# Fitting a minibinder to a Leptospira STAS/SEC14 protein

A lone tyrosine, with its broad ring and polar tip, sits among the mostly helical, largely hydrophobic residues of the site studied here. It belongs to our target, a STAS/SEC14 domain-containing protein from Leptospira, of which this sequence may represent a single domain.

Target: MNFKQEWILHKDKQIRFIDYRNLNEEEMIERLRASMSDYQTVTTKILCLVDYSNSFISSKYFNILLSEGAAEIRKEKIEKTALIGLNLAKLAYLDIYKTLTHDQRIRVFERKEEALDWLAE

Starting minibinder, 79 residues: HTKAELEAMFKDHLRRAKKLIGKIKKLIAEADEIKADPEVEKENPEKIKEIKEEEQKYAGQAMAIPAKLAPVEEELAAL

Predicted structure:
């Protein structure tokens, strides 16, 4: 299935938007893999906004996200990541992810506008 | 389950996840301390391996807990 890369223009910055809203497990994994494939074309580090609202983060999704090659690619290709739509379960996954990968360039926001502003700083 | 029971279950799972994360962070710090001194690292090659194996054990346990949190959080939202 074709997942089209979405970009938001905010304060003259191009922000990659990865929209997980209302996705089930299979859709989450498919979109994760599509985003990893798209990183292959990145030549300058990008700014990412990820919306996890009403999504299902499974152990399977998380294992793919945490895989050694994937985490390294994200560190190479992404300057900063802002996350919105995290409930307590998703925050627990994030804490584990940051601990295991040492990736400190990830921040959580309650509001999309706050996330966009931080990304554009 | 009642709302109170679900909240207690949620807090218990979250507490256990944080405890495991703390253990992982301690192991990472121990390994970093060894790596900070190349002579110590060279003299203790098995120590790094042992730390990584224990770290992977706790990581596996920690990764299982969010899957337990998700259904409890879902039931709470339905109330």
């Amino acid at each position: 299935m074709n997942f089209k890369q979405e970009w938001i223009l905010h304060k003259d910055k191009q922000i990659r938007f990865i929209d997980y809203r209302n996705l089930n497990e299979e859709e989450m994994i498919e979109r994760l893999r599509a985003s990893m494939s798209d990183y292959q074309t990145v030549t300058t580090k990008i700014l990412c906004l990820v919306d996890y609202s009403n999504s299902f983060i499974s152990s399977k999704y998380f294992n793919i996200l945490l895989s050694e090659g994937a985490a390294e690619i994200r560190k190479e290709k992404i300057e900063k990541t802002a996350l919105i739509g995290l409930n307590l379960a998703k925050l627990a996954y994030l804490d584990i992810y940051k601990t295991l990968t040492h990736d400190q360039r990830i921040r959580v926001f309650e509001r999309k506008e706050e996330a966009l502003d931080w990304l554009a700083e | 389950h009642t709302k109170a029971e679900l909240e207690a279950m949620f807090k218990d799972h979250l507490r256990r996840a944080k405890k495991l994360i703390g253990k992982i962070k301690k192991l990472i710090a121990e390994a970093d301390e060894i790596k900070a001194d190349p002579e110590v690292e060279k003299e203790n090659p098995e120590k790094i391996k042992e730390i990584k194996e224990e770290e992977q054990k706790y990581a596996g346990q920690a990764m299982a807990i969010p899957a337990k949190l998700a259904p409890v959080e879902e039931e709470l939202a339905a109330l």

Every structure and binding effect described here is computed rather than measured. Each mutant is made from, and compared with, the best design so far, called the incumbent. The first incumbent is the starting design, which cannot be placed on the target with confidence.

## 1. I21H

Binder Ile21 lies in helix 1 and has no reliable contacts to go by. Would you expect I21H to loosen the binder's hold?

Result: Yes, the predicted hold loosens. Neither design docks convincingly, so contacts cannot explain the difference. The starting design stays.

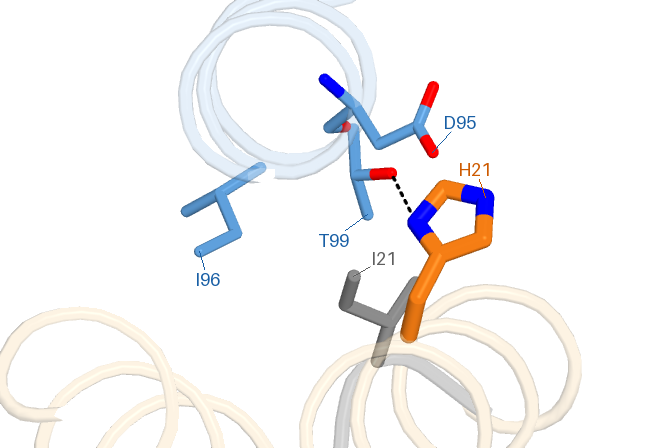
I21H, with the old side chain in gray, the new one in orange, and target Asp95, Ile96 and Thr99 in blue. In every panel, a dashed line is a polar contact in that particular model; some don't hold up in repeat predictions, and the text doesn't count them.

## 2. P66T

Binder Pro66 sits within helix 3, likewise without known partners. What is the expected effect of P66T on binding?

Result: It is expected to enhance binding greatly, and this mutant becomes the incumbent. The binder now has a defined position, with Thr66 against target Ala92 and Tyr93. Proline cannot donate a backbone hydrogen bond, so removing it probably lets helix 3 present a more regular face.

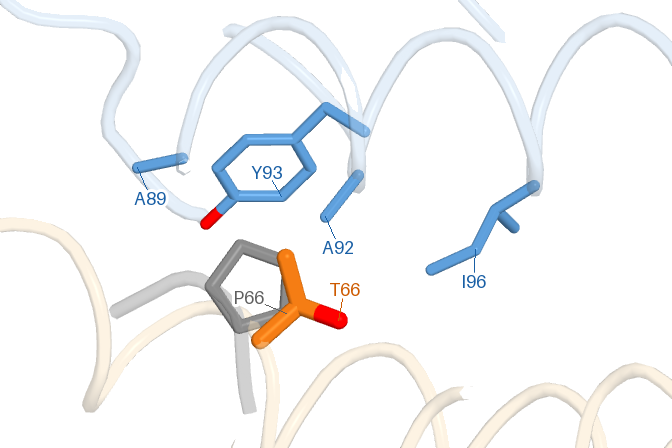
P66T beside target Ala89, Ala92, Tyr93 and Ile96.

## 3. M63K/T66I/E73L

In binder helix 3, Met63 rests on target Phe62 and Ile96, and Thr66 on Ala92 and Tyr93. Binder Glu73 lies against target Asn87 and Leu88, hydrogen bonding to Asn87 and the backbone of Leu88 and Ala89. Is M63K/T66I/E73L predicted to improve, impair or maintain binding?

Result: It is predicted to impair binding severely, and no credible docking remains. A lysine charge in a hydrophobic patch is a plausible cause, but the three replacements cannot be separated here.

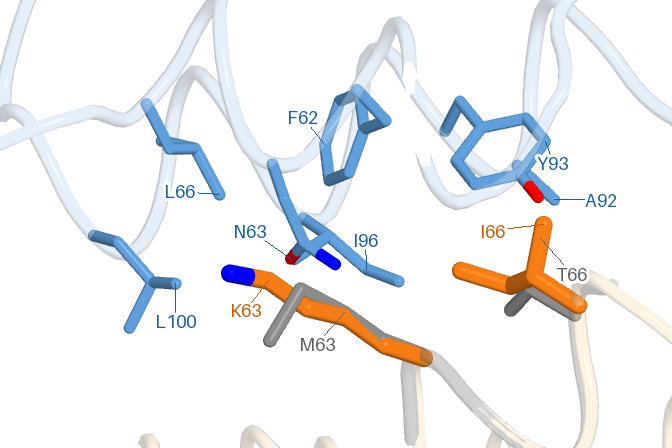
M63K/T66I laid onto the incumbent's pose, near target Phe62, Ala92, Tyr93 and Ile96.

## 4. L69F

Leu69, in binder helix 3, touches target Ala89. Is predicted binding diminished in the L69F mutant?

Result: Yes, predicted binding is sharply diminished. Phe69 reaches target Ala92 and Tyr93, while binder Phe10 gains Ala89 and binder Met63 trades Phe62 for Leu66. In helix 1, Ile21 loses target Asp95 and Ile28 loses target Thr99. The larger ring may tilt the binder, making new contacts at the expense of more useful ones.

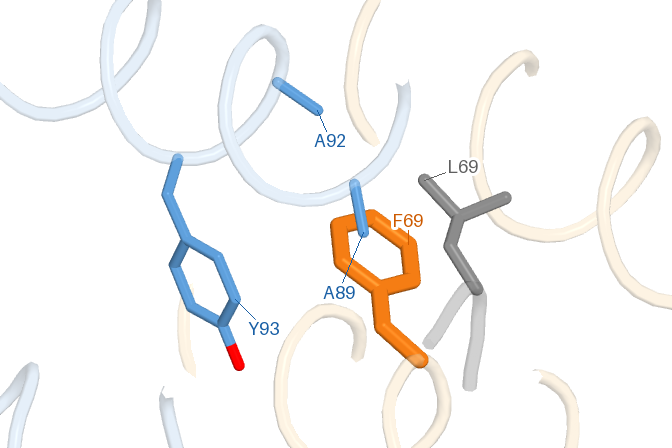
L69F with target Ala89, Ala92 and Tyr93.

## 5. I21H with Thr66 present

In the incumbent, binder Ile21 lies against target Asp95 and Ile96. Would you expect I21H to loosen the hold in this setting?

Result: Yes, the modelled hold loosens greatly, and the binder's placement becomes uncertain. A flat, polar ring is probably a poor substitute for isoleucine's hydrocarbon next to target Ile96.

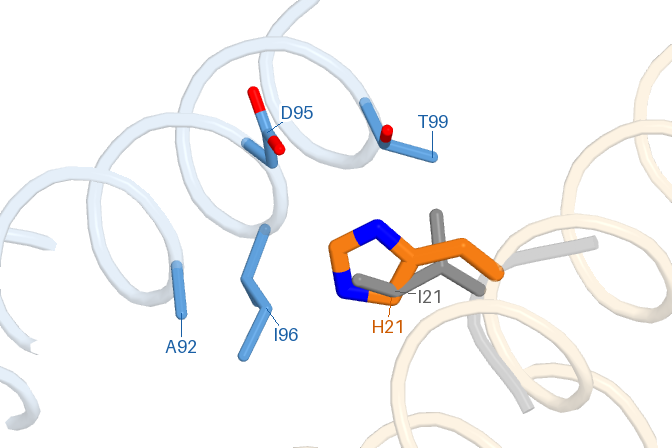
I21H near target Ala92, Asp95, Ile96 and Thr99.

## 6. A62L/A67S/E73P

Along binder helix 3, Ala62 meets target Ile96, Ala67 grazes Ser59 and Tyr93, and Glu73 hydrogen bonds to the stretch from Asn87 to Ala89. What effect should A62L/A67S/E73P have?

Result: It is expected to diminish binding greatly. The binder shifts: Leu62 touches target Ile96 and Leu100, Ser67 only brushes Ser59, and Pro73 has no lasting partner. Binder Phe10 gains target Ala89 and Met63 gains Leu66 and Leu100, but binder Lys25 and Ile28 leave Thr99, and Ala59 leaves Leu100. Leucine may act as a wedge and proline may distort the helix, though neither is tested alone.

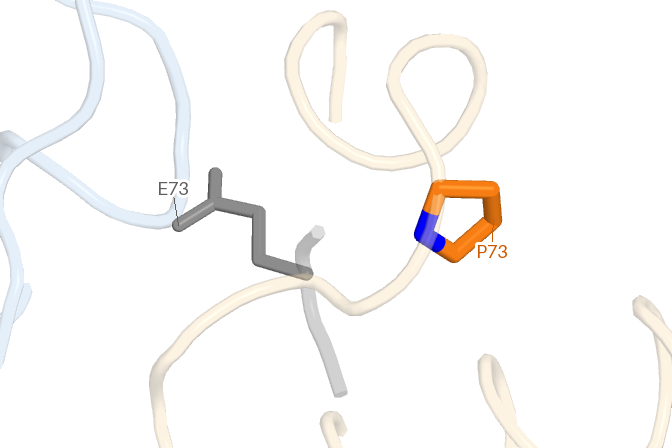
E73P, with the old binder laid onto the new pose and no target residue near enough to draw.

## 7. I21Y

Tyrosine offers a large aromatic ring where binder Ile21 meets target Asp95 and Ile96. Would you expect I21Y to improve, impair or maintain binding?

Result: It is predicted to impair binding badly, leaving no dependable complex. Together with the histidine result, this suggests that the space suits a compact aliphatic side chain better than a ring.

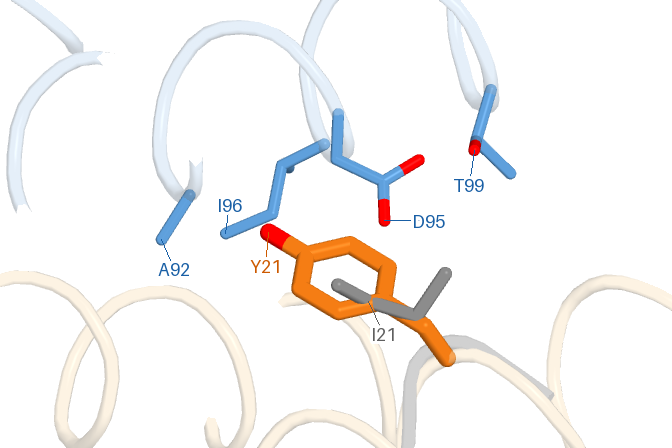
I21Y superimposed on the incumbent's pose, with target Ala92, Asp95, Ile96 and Thr99.

## 8. A67M

Binder Ala67 makes only glancing contact with target Ser59 and Tyr93. Is computed binding diminished when A67M lengthens this side chain?

Result: Yes, computed binding falls steeply, and the mutant finds no clear placement. Light contact need not mean spare room, and methionine may keep helix 3 from settling against the target.

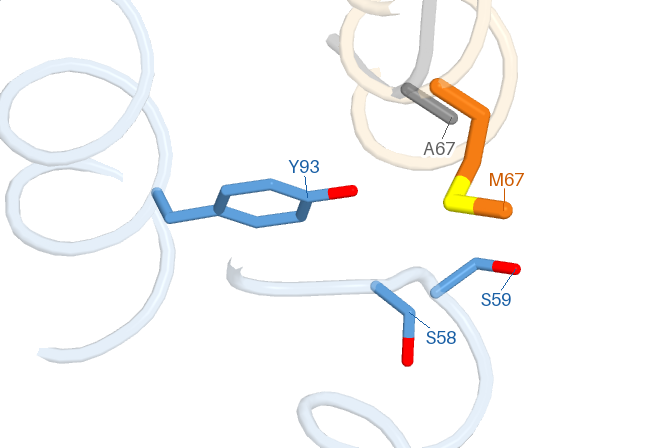
A67M laid onto the incumbent's pose, beside target Ser58, Ser59 and Tyr93.

## 9. E73D

Binder Glu73 hydrogen bonds to target Asn87 and the backbone of Leu88 and Ala89. Would you expect E73D, which keeps the charge but removes one carbon, to loosen the hold?

Result: Yes, it loosens markedly in the prediction. Asp73 still bonds to Asn87, but loses the backbone bonds and the packing against Asn87 and Leu88. It appears too short to reach the start of that target helix.

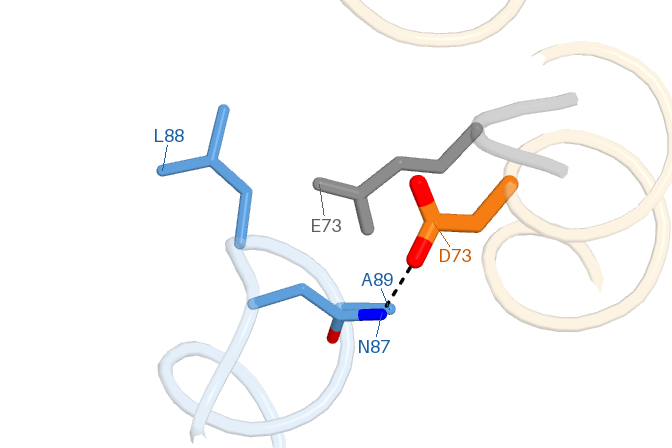
E73D with target Asn87, Leu88 and Ala89.

## 10. A62W

The methyl group of binder Ala62 sits against target Ile96. What is the expected effect of A62W?

Result: It is expected to diminish binding greatly, with no trustworthy docking left. The helices probably approach too closely here to admit tryptophan, which also fits the shift in the mutant containing Leu62. The incumbent still carries only P66T.

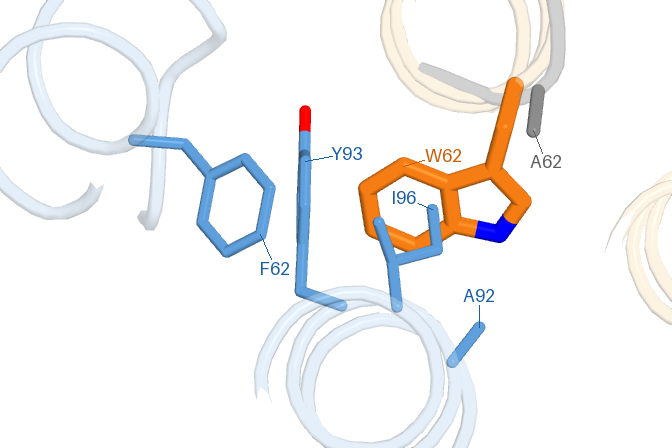
A62W placed on the incumbent's pose, among target Phe62, Ala92, Tyr93 and Ile96.

## 11. M63I

Binder Met63 lays its flexible chain on target Phe62 and Ile96. Is M63I expected to improve, impair or maintain binding?

Result: It is predicted to improve binding greatly, and M63I joins P66T in the incumbent. Ile63 keeps both partners and adds target Ser59, although binder Ala70 loses target Phe56. A shorter, less flexible side chain may fit this patch with a smaller loss of freedom on binding.

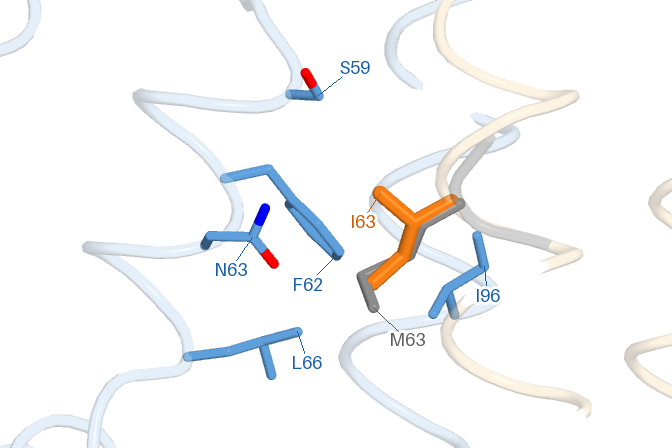
M63I facing target Ser59, Phe62, Asn63, Leu66 and Ile96.

## 12. F10I/T66V/P71E

Phe10, in binder helix 1, touches target Leu88. In helix 3, Thr66 now contacts target Ala92, Tyr93 and Ile96, while Pro71 has no consistent partner. Is modelled binding diminished in the F10I/T66V/P71E mutant?

Result: No, it is predicted to be enhanced, and all three replacements carry forward. Val66 nestles against target Ala89, Ala92 and Tyr93, while Ile10 only skims Leu88 and Glu71 skims Phe56. Binder Ala70 and Glu74 also come to rest on Phe56. Valine keeps threonine's shape without the hydroxyl, which may suit this nonpolar surface, and losing proline may steady the helix. The credit cannot be assigned to any one replacement.

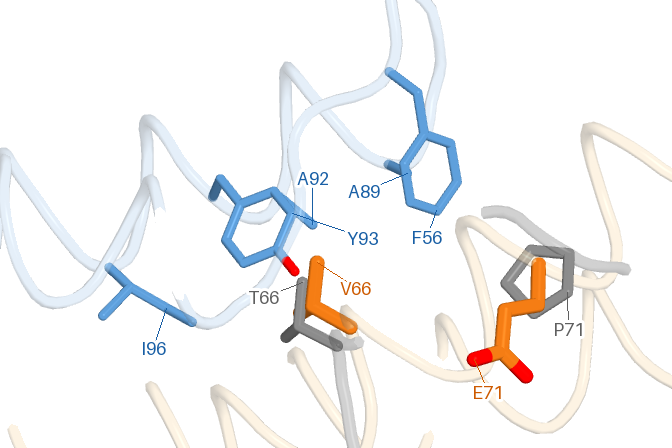
T66V/P71E with target Phe56, Ala89, Ala92, Tyr93 and Ile96.

## 13. A59V/I63L/V66K

On binder helix 3, Ala59 meets target Leu100, Ile63 meets Phe62 and Ile96, and Val66 meets Ala89, Ala92 and Tyr93. Would you expect A59V/I63L/V66K to loosen the hold?

Result: Yes, the predicted hold is far looser, and the binder can no longer be placed reliably. Burying lysine at the hydrophobic centre seems the likeliest cause, though the other replacements may contribute.

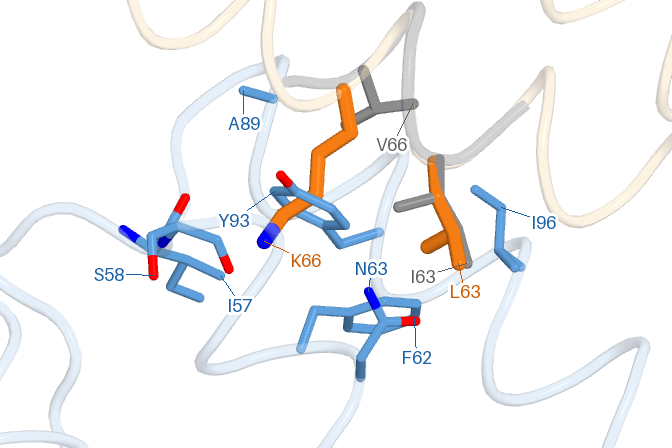
I63L/V66K laid onto the incumbent's pose, near target Phe62, Ala89, Tyr93 and Ile96.

## 14. E73L

Binder Glu73 still hydrogen bonds to target Asn87 and the backbone of Leu88 and Ala89. What effect would you expect from E73L alone?

Result: It is expected to have essentially no effect, so Glu73 stays. Leu73 gives up the hydrogen bonds but lies against target Leu88 and Ala89. Hydrophobic contact apparently compensates, whereas aspartate, tried on an earlier incumbent, offers neither that contact nor the backbone bonds.

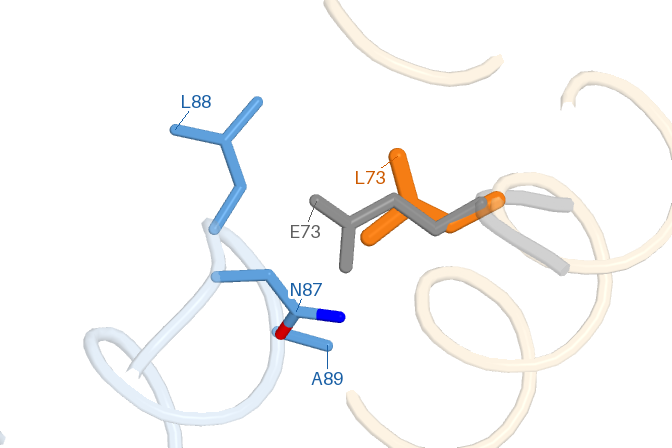
E73L beside target Asn87, Leu88 and Ala89.

## 15. K25Q

Lys25, in binder helix 1, forms a salt bridge with target Asp95 and leans on Thr99. Would you expect K25Q to improve, impair or maintain binding?

Result: It is predicted to maintain binding, and the incumbent stands. Gln25 keeps Thr99 without the salt bridge, and binder Leu14 picks up target Leu88. The charge pair may be worth little in water, or the new contact may offset its loss.

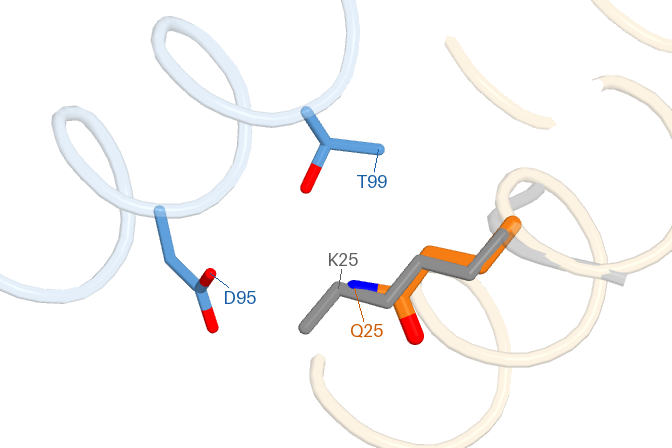
K25Q with target Asp95 and Thr99.

## 16. I63H

Binder Ile63 sits against target Phe62 and Ile96. Is computed binding diminished in the I63H mutant?

Result: No, predicted binding is about the same, and Ile63 is kept. His63 hydrogen bonds to target Ser59 and contacts Ser59, Phe62 and Tyr93. Binder Val66 trades target Ala89 for Ile96, and binder Glu55 loses Leu100. The hydrogen bond may pay for putting a polar ring in this patch.

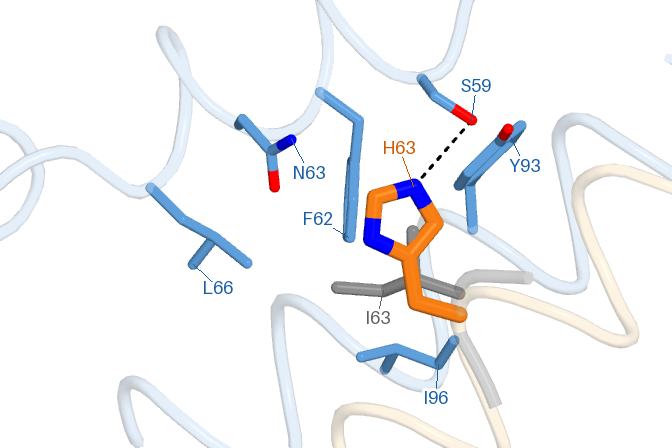
I63H among target Ser59, Phe62, Tyr93 and Ile96.

## 17. I28L

Ile28, in binder helix 1, touches target Thr99 and the loop residue His102. Would you expect I28L to loosen the hold?

Result: No, the modelled hold is practically unchanged, and Ile28 remains. Leu28 keeps Thr99 and loses His102, suggesting that the loop contact matters little.

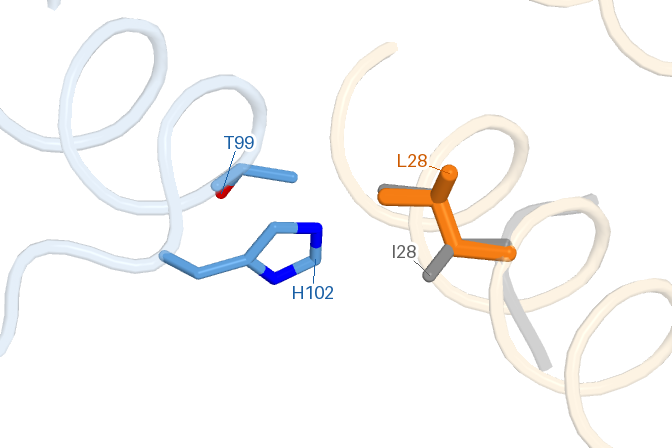
I28L next to target Thr99 and His102.

## What this target wants from a binder

The best design overall is mutant 12. It differs from the start by F10I/M63I/P66V/P71E, has a confidently modelled interface, and is predicted to bind far better.

Final design: HTKAELEAMIKDHLRRAKKLIGKIKKLIAEADEIKADPEVEKENPEKIKEIKEEEQKYAGQAIAIVAKLAEVEEELAAL

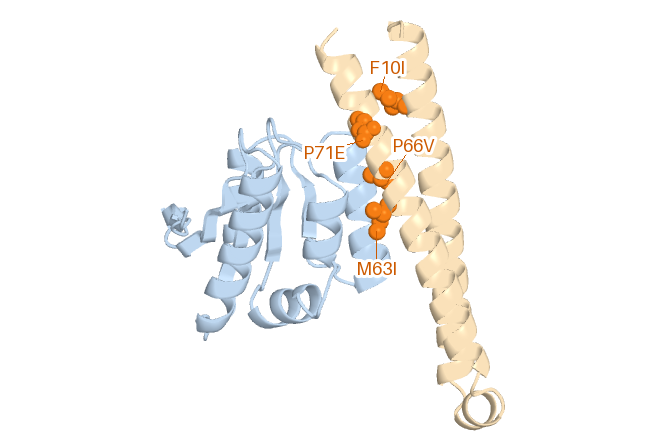
The final complex, with the target in pale blue, the binder in pale orange, and side chains that differ from the start as orange spheres.

The predictions favor a binder whose helix 3 presents a compact, proline-free face. At its centre, position 66 takes valine or threonine against target Ala92 and Tyr93. Position 63 takes isoleucine against target Phe62 and Ile96, or histidine with a bond to Ser59. Around them, the models favor alanine at binder positions 62 and 67, and leucine over phenylalanine at 69. Position 73 does well with either glutamate, reaching the backbone of target Leu88 and Ala89, or leucine packed against those residues. Binder Glu55 and Ala59 extend the interface to target Leu100, and Ala70 and Glu74 to Phe56, though none of these is tested alone.

On binder helix 1, the predictions favor keeping Ile21 against target Asp95, Ile96 and Thr99. Binder Ile24, Lys25 and Ile28 also gather around Thr99, with glutamine tolerated at 25 and leucine at 28.

The models disfavor rings at binder position 21, bulky side chains at 62 and 67, and the short aspartate at 73. Lysine at 63 or 66 and proline at 73 also look worth avoiding, although that evidence comes only from combined replacements.